Scientist: The target is the LpdD-like chaperone-like domain-containing protein from Bacillota: METQFSRQEGEMPYRVSISAVPIGNDLVVMVCGGEKPHVGAVAVSIHRPSLKNPELTSATTSVFTLVGHKEDELAKVMAQKIASTLRKNVILTAGIHIDDISDEGIKIIETNCRILLESLISHYLNE

The starting minibinder is: GKIIRLTYSQLEALLADFLANPDNYSDDEQEVLEALRIFYQIGSIQSYSVYEEDVGKDITISRNLEDGTIEVDADFEDGDVTIEIDDDDQ

A model of the two together, with the target as the first chain:
């Protein structure tokens, strides 16, 4: 049975936290951060053989937004990458809130999320 | 992709026609209509999107909070999907 994963990256107000809980071969993942964490988007990513090359793994990803905007893209990117790379079905929540975030702040958040995503993938590839 | 805008009345009429006459729609149109049906059935959400990673089919259904219309954006790698919408009469 695979182990849970929990990591943080960055400093306030740009700190992002990720948690992943294995359920069989599936993962439940929670991404939150900023000054007022919440749930803004939920993604479900289902891995499948690629339609272009059946020897590769791809994914179909559905995203629901409660608030909309940037969290849907974040939820999509992270859930899709996890599902297709690890061959795991993923339910992922994303919620990051920073009042009056600048474009540079958005880039810092994106960088922190990318680092956490790589760490999560590395963790489960080594189990 | 090209955004299709629907009133709630147009949405209901479109889904009713799709359910009664699915063969009148191409395979790509049916994918968009299924996403629209899921959005309609869930109800009180702001948006629903479906992404097919390897084949570049991106569908987003969202509610425009300013005017209440439903916006459909079907951005497929090989071309946008257009669905004919009947205009409402006065």
């Amino acid at each position: 049975m695979e182990t849970q994963f929990s990591r943080q990256e960055g400093e306030m107000p740009y700190r992002v936290s990720i948690s992943a809980v294995p359920i069989g071969n599936d993962l439940v993942v929670m991404v939150c951060g900023g000054e007022k964490p919440h749930v803004g988007a939920v993604a479900v990513s289902i891995h499948r053989p690629s339609l272009k090359n059946p020897e590769l793994t791809s994914a179909t990803t559905s995203v629901f937004t409660l608030v909309g905007h940037k969290e849907d893209e974040l939820a999509k990117v992270m859930a899709q990458k996890i599902a297709s790379t690890l061959r795991k079905n993923v339910i992922l929540t994303a919620g990051i809130h920073i009042d009056d975030i600048s474009d540079e702040g958005i880039k810092i958040i994106e960088t922190n999320c990318r680092i956490l995503l790589e760490s999560l993938i590395s963790h489960y590839l080594n189990e | 992709g090209k955004i299709i805008r629907l009133t709630y009345s147009q949405l209901e009429a479109l889904l009713a026609d799709f359910l009664a006459n699915p063969d009148n729609y191409s395979d790509d149109e049916q994918e968009v209509l299924e996403a629209l049906r899921i959005f309609y059935q869930i109800g009180s959400i702001q948006s629903y999107s479906v992404y097919e990673e390897d084949v570049g089919k991106d569908i987003t259904i969202s509610r425009n909070l300013e005017d209440g219309t439903i916006e459909v954006d079907a951005d497929f790698e090989d071309g946008d999907v257009t669905i004919e919408i009947d205009d409402d009469d006065q």

All structures and binding outcomes here are computed, not measured.

Which way does binding move with the binder mutations I45→P + V55→T?

Colleague: Predicted binding deteriorates sharply, so the baseline stays. In the binder's loops, I45 rests against target F64, and V55 against target L51 and K52. The mutant cannot be placed reliably on the target. Proline may distort the approach to the binder's second strand, and threonine is more polar than valine, but their effects can't be separated.

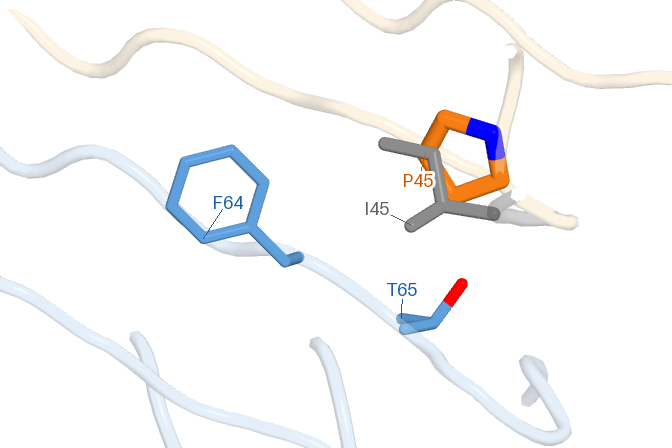
I45→P laid onto the earlier design's pose near target F64 and T65, with the old side chain gray, the new one orange and target residues blue. Dashes in these pictures mark polar contacts in a single prediction; the text follows the consensus of the predictions, so the two can differ.

Scientist: How would you characterise I45→L + L65→E?

Colleague: Improved binding is predicted, and this becomes the baseline. Leucine keeps the hydrophobic contact with target F64, although binder S47 loses a hydrogen bond from its backbone to target T65. Binder loop position 65 makes no lasting target contact before or after. Leucine may fit better, or glutamate may suit that loop.

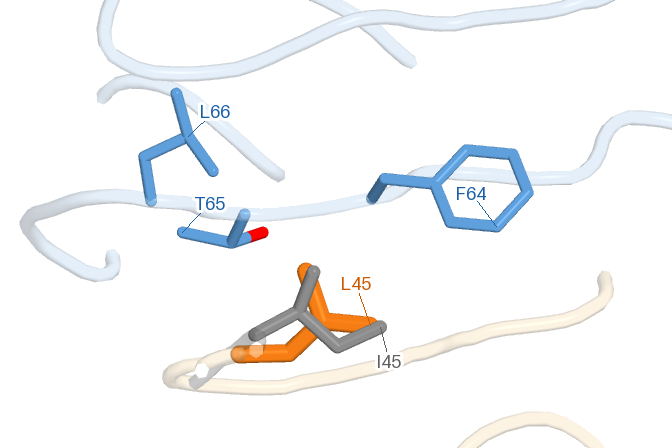
I45→L beside target F64, T65 and L66.

Scientist: Is Y48→L + D54→S favourable or unfavourable?

Colleague: Strongly unfavourable in the prediction, so neither is kept. Binder Y48, on the second strand, lies against target S62 and F64. In the following loop, D54 forms a salt bridge with target R48 and hydrogen bonds with S50, L51, K52 and S58. No dependable complex emerges for the mutant, plausibly because the aromatic ring and the charged anchor disappear together.

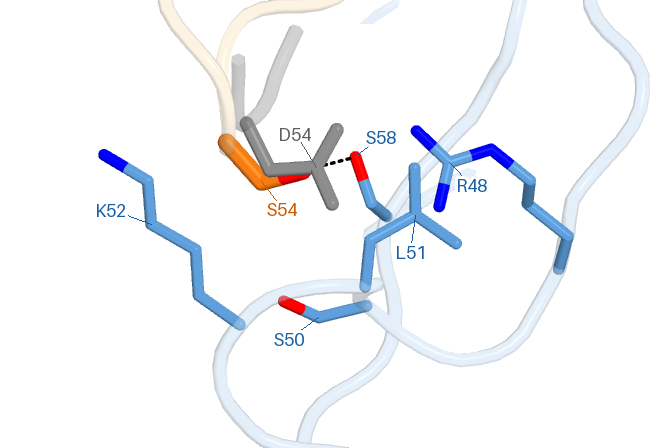
D54→S with target R48, S50, L51, K52 and S58.

Scientist: Does Q46→L + E53→D shift binding either way?

Colleague: Predicted binding hardly moves, and the baseline stands. Binder L46 keeps glutamine's backbone pairing with target T65 and adds packing against V67 and H69. The shorter D53 gives up hydrogen bonds to target S58, A59 and S84, while gaining one to Q80. The gains and losses may cancel.

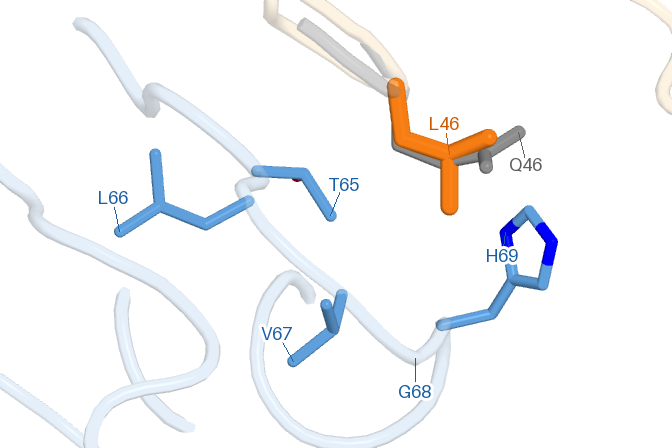
Q46→L along target T65, L66, V67, G68 and H69.

Scientist: What is the outcome of Y51→W + E77→Q?

Colleague: Essentially unchanged binding, as modelled, so neither carries forward. On the binder's second strand, tryptophan keeps the backbone bond to target T61 and the contact with K76, trading V63 for the helix residues V77 and Q80. Glutamine removes the binder's salt bridge to target K52. Elsewhere, binder D58 gains one with target K76, while E53 loses its bonds to target S58 and A59.

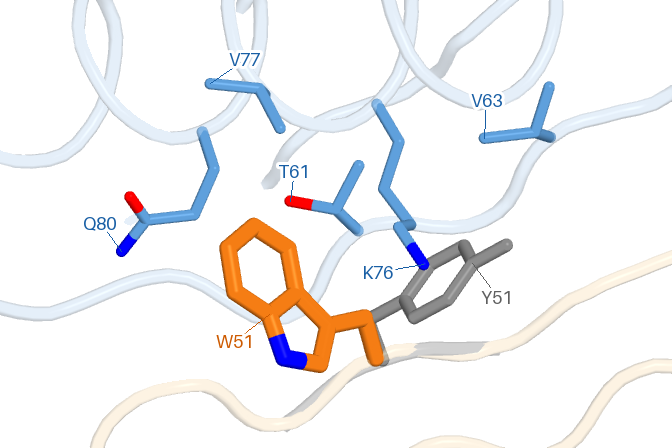
Y51→W among target T61, V63, K76, V77 and Q80.

Scientist: Does Y51→V + E53→G help or hurt?

Colleague: It is predicted to hurt, and the baseline holds. Valine retains target T61 and K76 but no longer reaches V63. Glycine loses the binder loop's contacts with target S58, A59, Q80 and S84, and neighbouring E52 and D54 also shed contacts. A more flexible loop could contribute, though the smaller side chain at 51 may matter too.

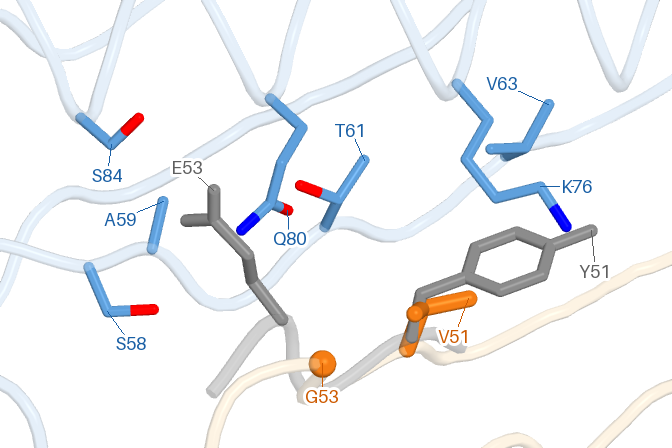
Y51→V + E53→G with target S58, A59, T61, V63, K76, Q80 and S84.

Scientist: In which direction does Y48→I + D54→K take binding?

Colleague: Steeply downward in the prediction, so both are dropped. There is no trustworthy bound arrangement to inspect. Lysine puts a positive charge where aspartate pairs with target R48, which suggests repulsion. However, isoleucine also removes the ring that covers target S62 and F64.

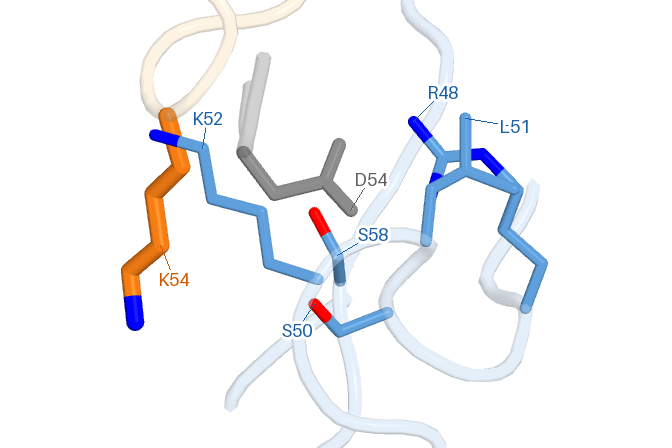
D54→K laid onto the earlier design's pose near target R48, S50, L51, K52 and S58.

Scientist: How does I38→W + L45→M fare?

Colleague: Severely impaired binding is expected, and the baseline remains. I38, in the binder's second helix, only grazes target F64, and tryptophan makes no persistent target contact. M45 still meets F64, as leucine does. Farther away, binder E53 and D54 lose hydrogen bonds to target S84 and S58, respectively. These modest changes don't explain so large a drop.

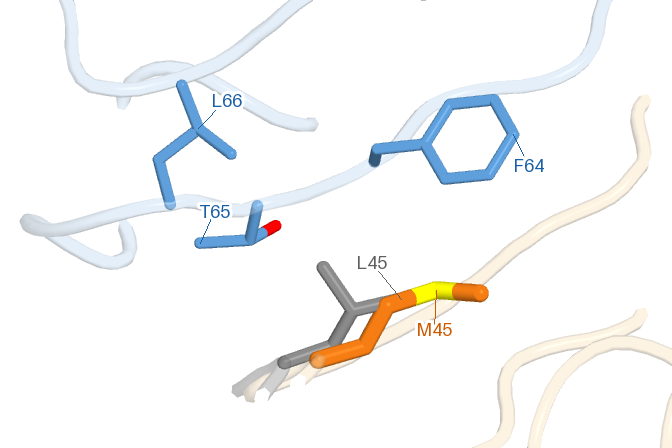
L45→M beside target F64, T65 and L66.

Scientist: Is E53→A + D54→E good or bad for binding?

Colleague: Very unfavourable, by prediction, and it is set aside. Alanine loses the hydrogen bonds to target S58, A59 and S84 and only brushes Q80. Binder E54 still pairs with target R48 and bonds to S50 and S58, but its neighbour V55 leaves target K52. The longer acid may fit this loop poorly despite its matching charge, though alanine's share is unknown.

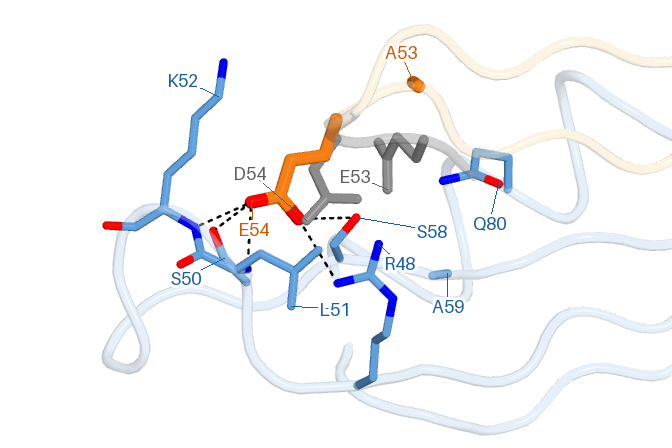
E53→A + D54→E with target R48, S50, L51, K52, S58, A59 and Q80.

Scientist: Which way does S49→Y + E52→F go?

Colleague: Computed binding deteriorates greatly, leaving the baseline in place. Both sit on the binder's second strand, where S49 pairs with the backbone of target V63, and E52 forms a salt bridge with target R48 and a hydrogen bond with T60. The mutant has no reliable docked position. Bulky rings might keep the strands from approaching closely enough to pair.

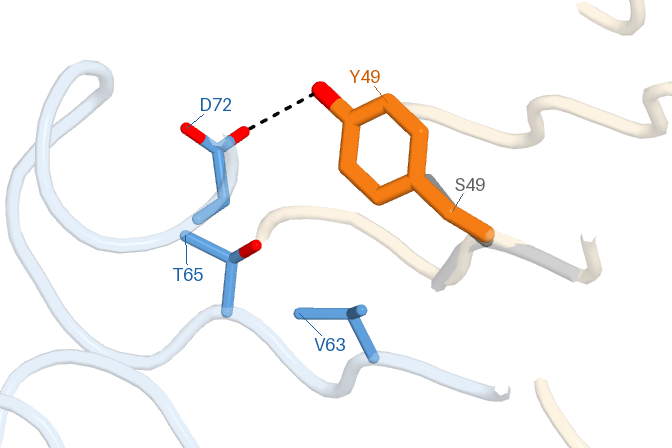
S49→Y near target V63, T65 and D72.

Scientist: How would you describe binding for Q46→T + Y48→V?

Colleague: Impaired, according to the prediction, so neither is retained. Threonine keeps the contacts with target T65 and adds a hydrogen bond to the L66 backbone. Valine touches target F64 but, unlike tyrosine, misses S62. The binder shifts, and its I42 comes away from F64. Tyrosine's broad ring may help seat the binder, although this pair doesn't isolate it.

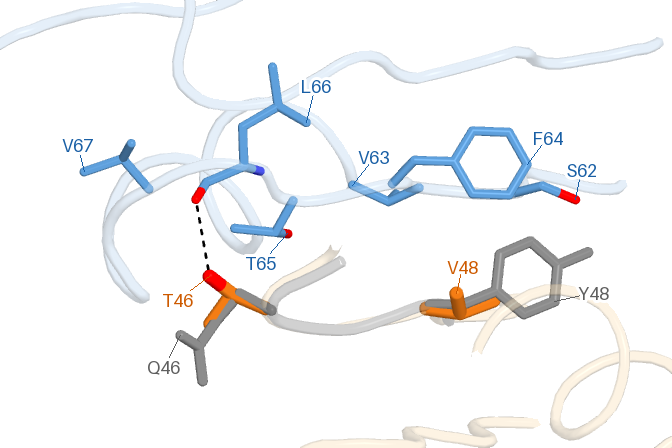
Q46→T + Y48→V along target S62, V63, F64, T65, L66 and V67.

Scientist: Is Y51→H + A74→V favourable or unfavourable?

Colleague: Favourable for predicted binding, and both join the baseline. Histidine keeps the backbone bond to target T61 and the packing against K76, but loses V63. Position 74, on the binder's fourth strand, has no stable target contact either way. Binder E53 also loses its bonds to target S58 and A59. The contacts don't explain the gain, though valine's preference for strands might steady the fold.

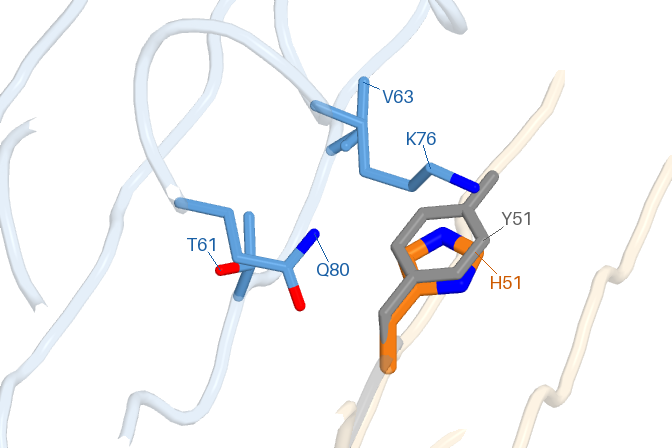
Y51→H with target T61, V63, K76 and Q80.

Scientist: Where does binding go with Q46→E + E52→T?

Colleague: It falls sharply in the prediction, so the baseline is kept. Binder E46 contacts target T65 just as glutamine does. T52 loses the salt bridge to target R48 and the hydrogen bond to T60, and now only skims that surface, while binder E53 regains bonds to target S58 and A59. Reduced packing at 52 or the new charge at 46 could be responsible.

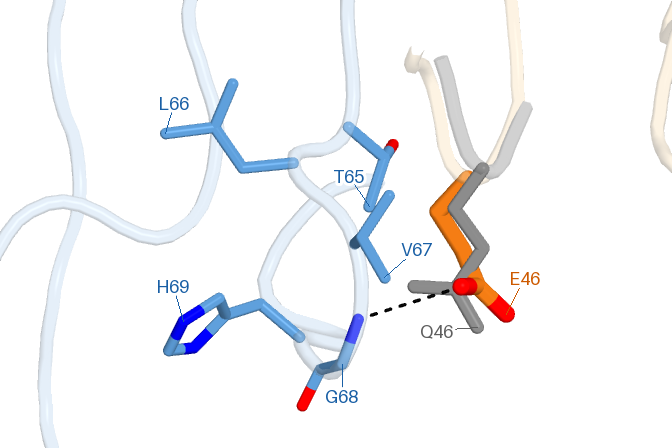
Q46→E along target T65, L66, V67, G68 and H69.

Scientist: What is the result of H51→S + E53→K?

Colleague: About the same predicted binding, and the baseline doesn't change. Serine gives up packing against target K76 but preserves the backbone bond to T61. Lysine makes only glancing contact with target Q80, where glutamate rests against it. Binder E52 and D54 lose some hydrogen bonding as well. This suggests that neither replaced side chain is essential here.

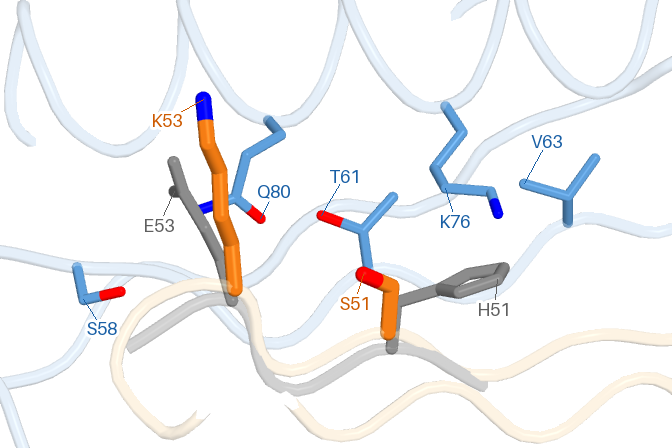
H51→S + E53→K near target S58, T61, V63, K76 and Q80.

Scientist: Does E52→K + V55→I work for or against binding?

Colleague: The prediction is favourable, and this becomes the baseline. Lysine loses the salt bridge to target R48 and the hydrogen bond to T60, yet still lies against T60. Isoleucine keeps target L51 but leaves target K52, and binder E53 comes off target Q80. These losses don't account for the improvement, but they suggest that the salt bridge from position 52 is dispensable.

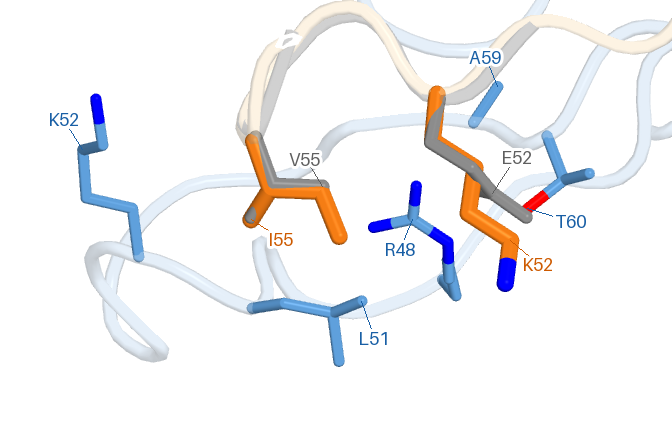
E52→K + V55→I with target R48, L51, K52, A59 and T60.

Scientist: Which way does L45→F + H51→L move binding?

Colleague: Modelled binding deteriorates heavily, so neither is adopted. Phenylalanine keeps target F64 and adds L66. Leucine keeps histidine's contacts and adds packing against target T61. Meanwhile, binder Q46 loses its packing against target T65 and a hydrogen bond to the G68 backbone. The larger ring may displace its neighbour, though either mutation could cause the drop.

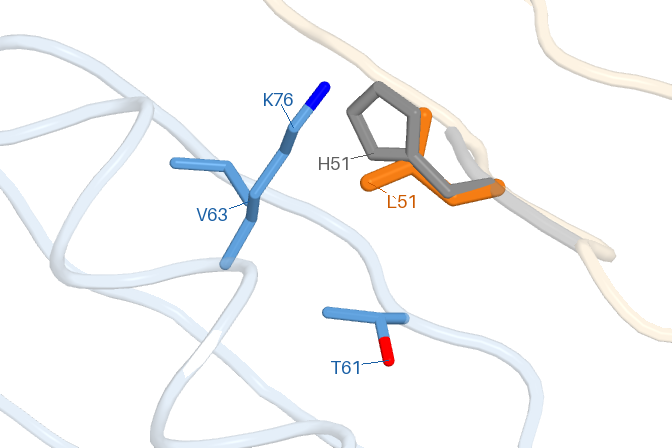
H51→L beside target T61, V63 and K76.

Scientist: Which design is best overall?

Colleague: The one carrying I45→L + Y51→H + E52→K + V55→I + L65→E + A74→V. Its predicted binding is far better than the starting design's, and its interface is modelled with confidence. Its sequence is: GKIIRLTYSQLEALLADFLANPDNYSDDEQEVLEALRIFYQIGSLQSYSVHKEDIGKDITISRNEEDGTIEVDVDFEDGDVTIEIDDDDQ

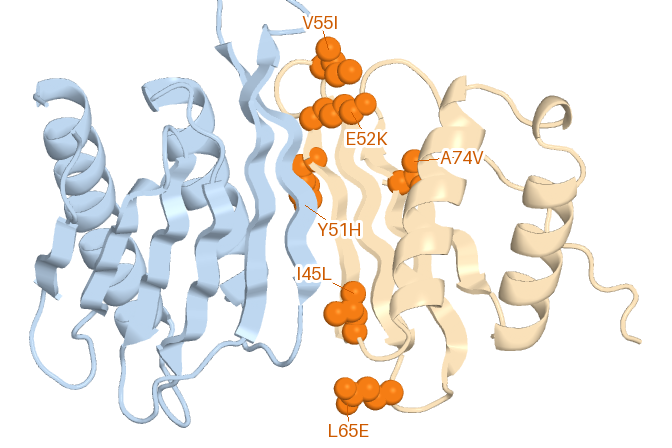
The whole final complex, with the target pale blue, the binder pale orange and side chains that differ from the start as orange spheres.

Scientist: What does this target want from a binder?

Colleague: The predictions favour a strand that pairs backbone to backbone with target T61, V63 and T65, through binder positions 51, 49, 47 and 46. They favour hydrophobic cover for target F64 from binder I42, L45 and the aromatic Y48. At the strand's other end, they favour the short acid D54 against target R48 and S50, with an aliphatic residue at binder 55 against target L51.

There is more freedom in between. Binder position 51 accepts histidine, tyrosine, tryptophan or serine, whereas mutants with valine or leucine there fare worse. Position 52 seems to suit a long, flexible side chain of either charge lying on target T60, and 53 also tolerates either charge.

The predictions argue against replacing binder Y48 with an aliphatic residue, changing D54, putting proline, methionine or phenylalanine at 45, or crowding 49 and 52 with rings. Every mutant carries a pair of mutations, so each preference at a single position remains an inference.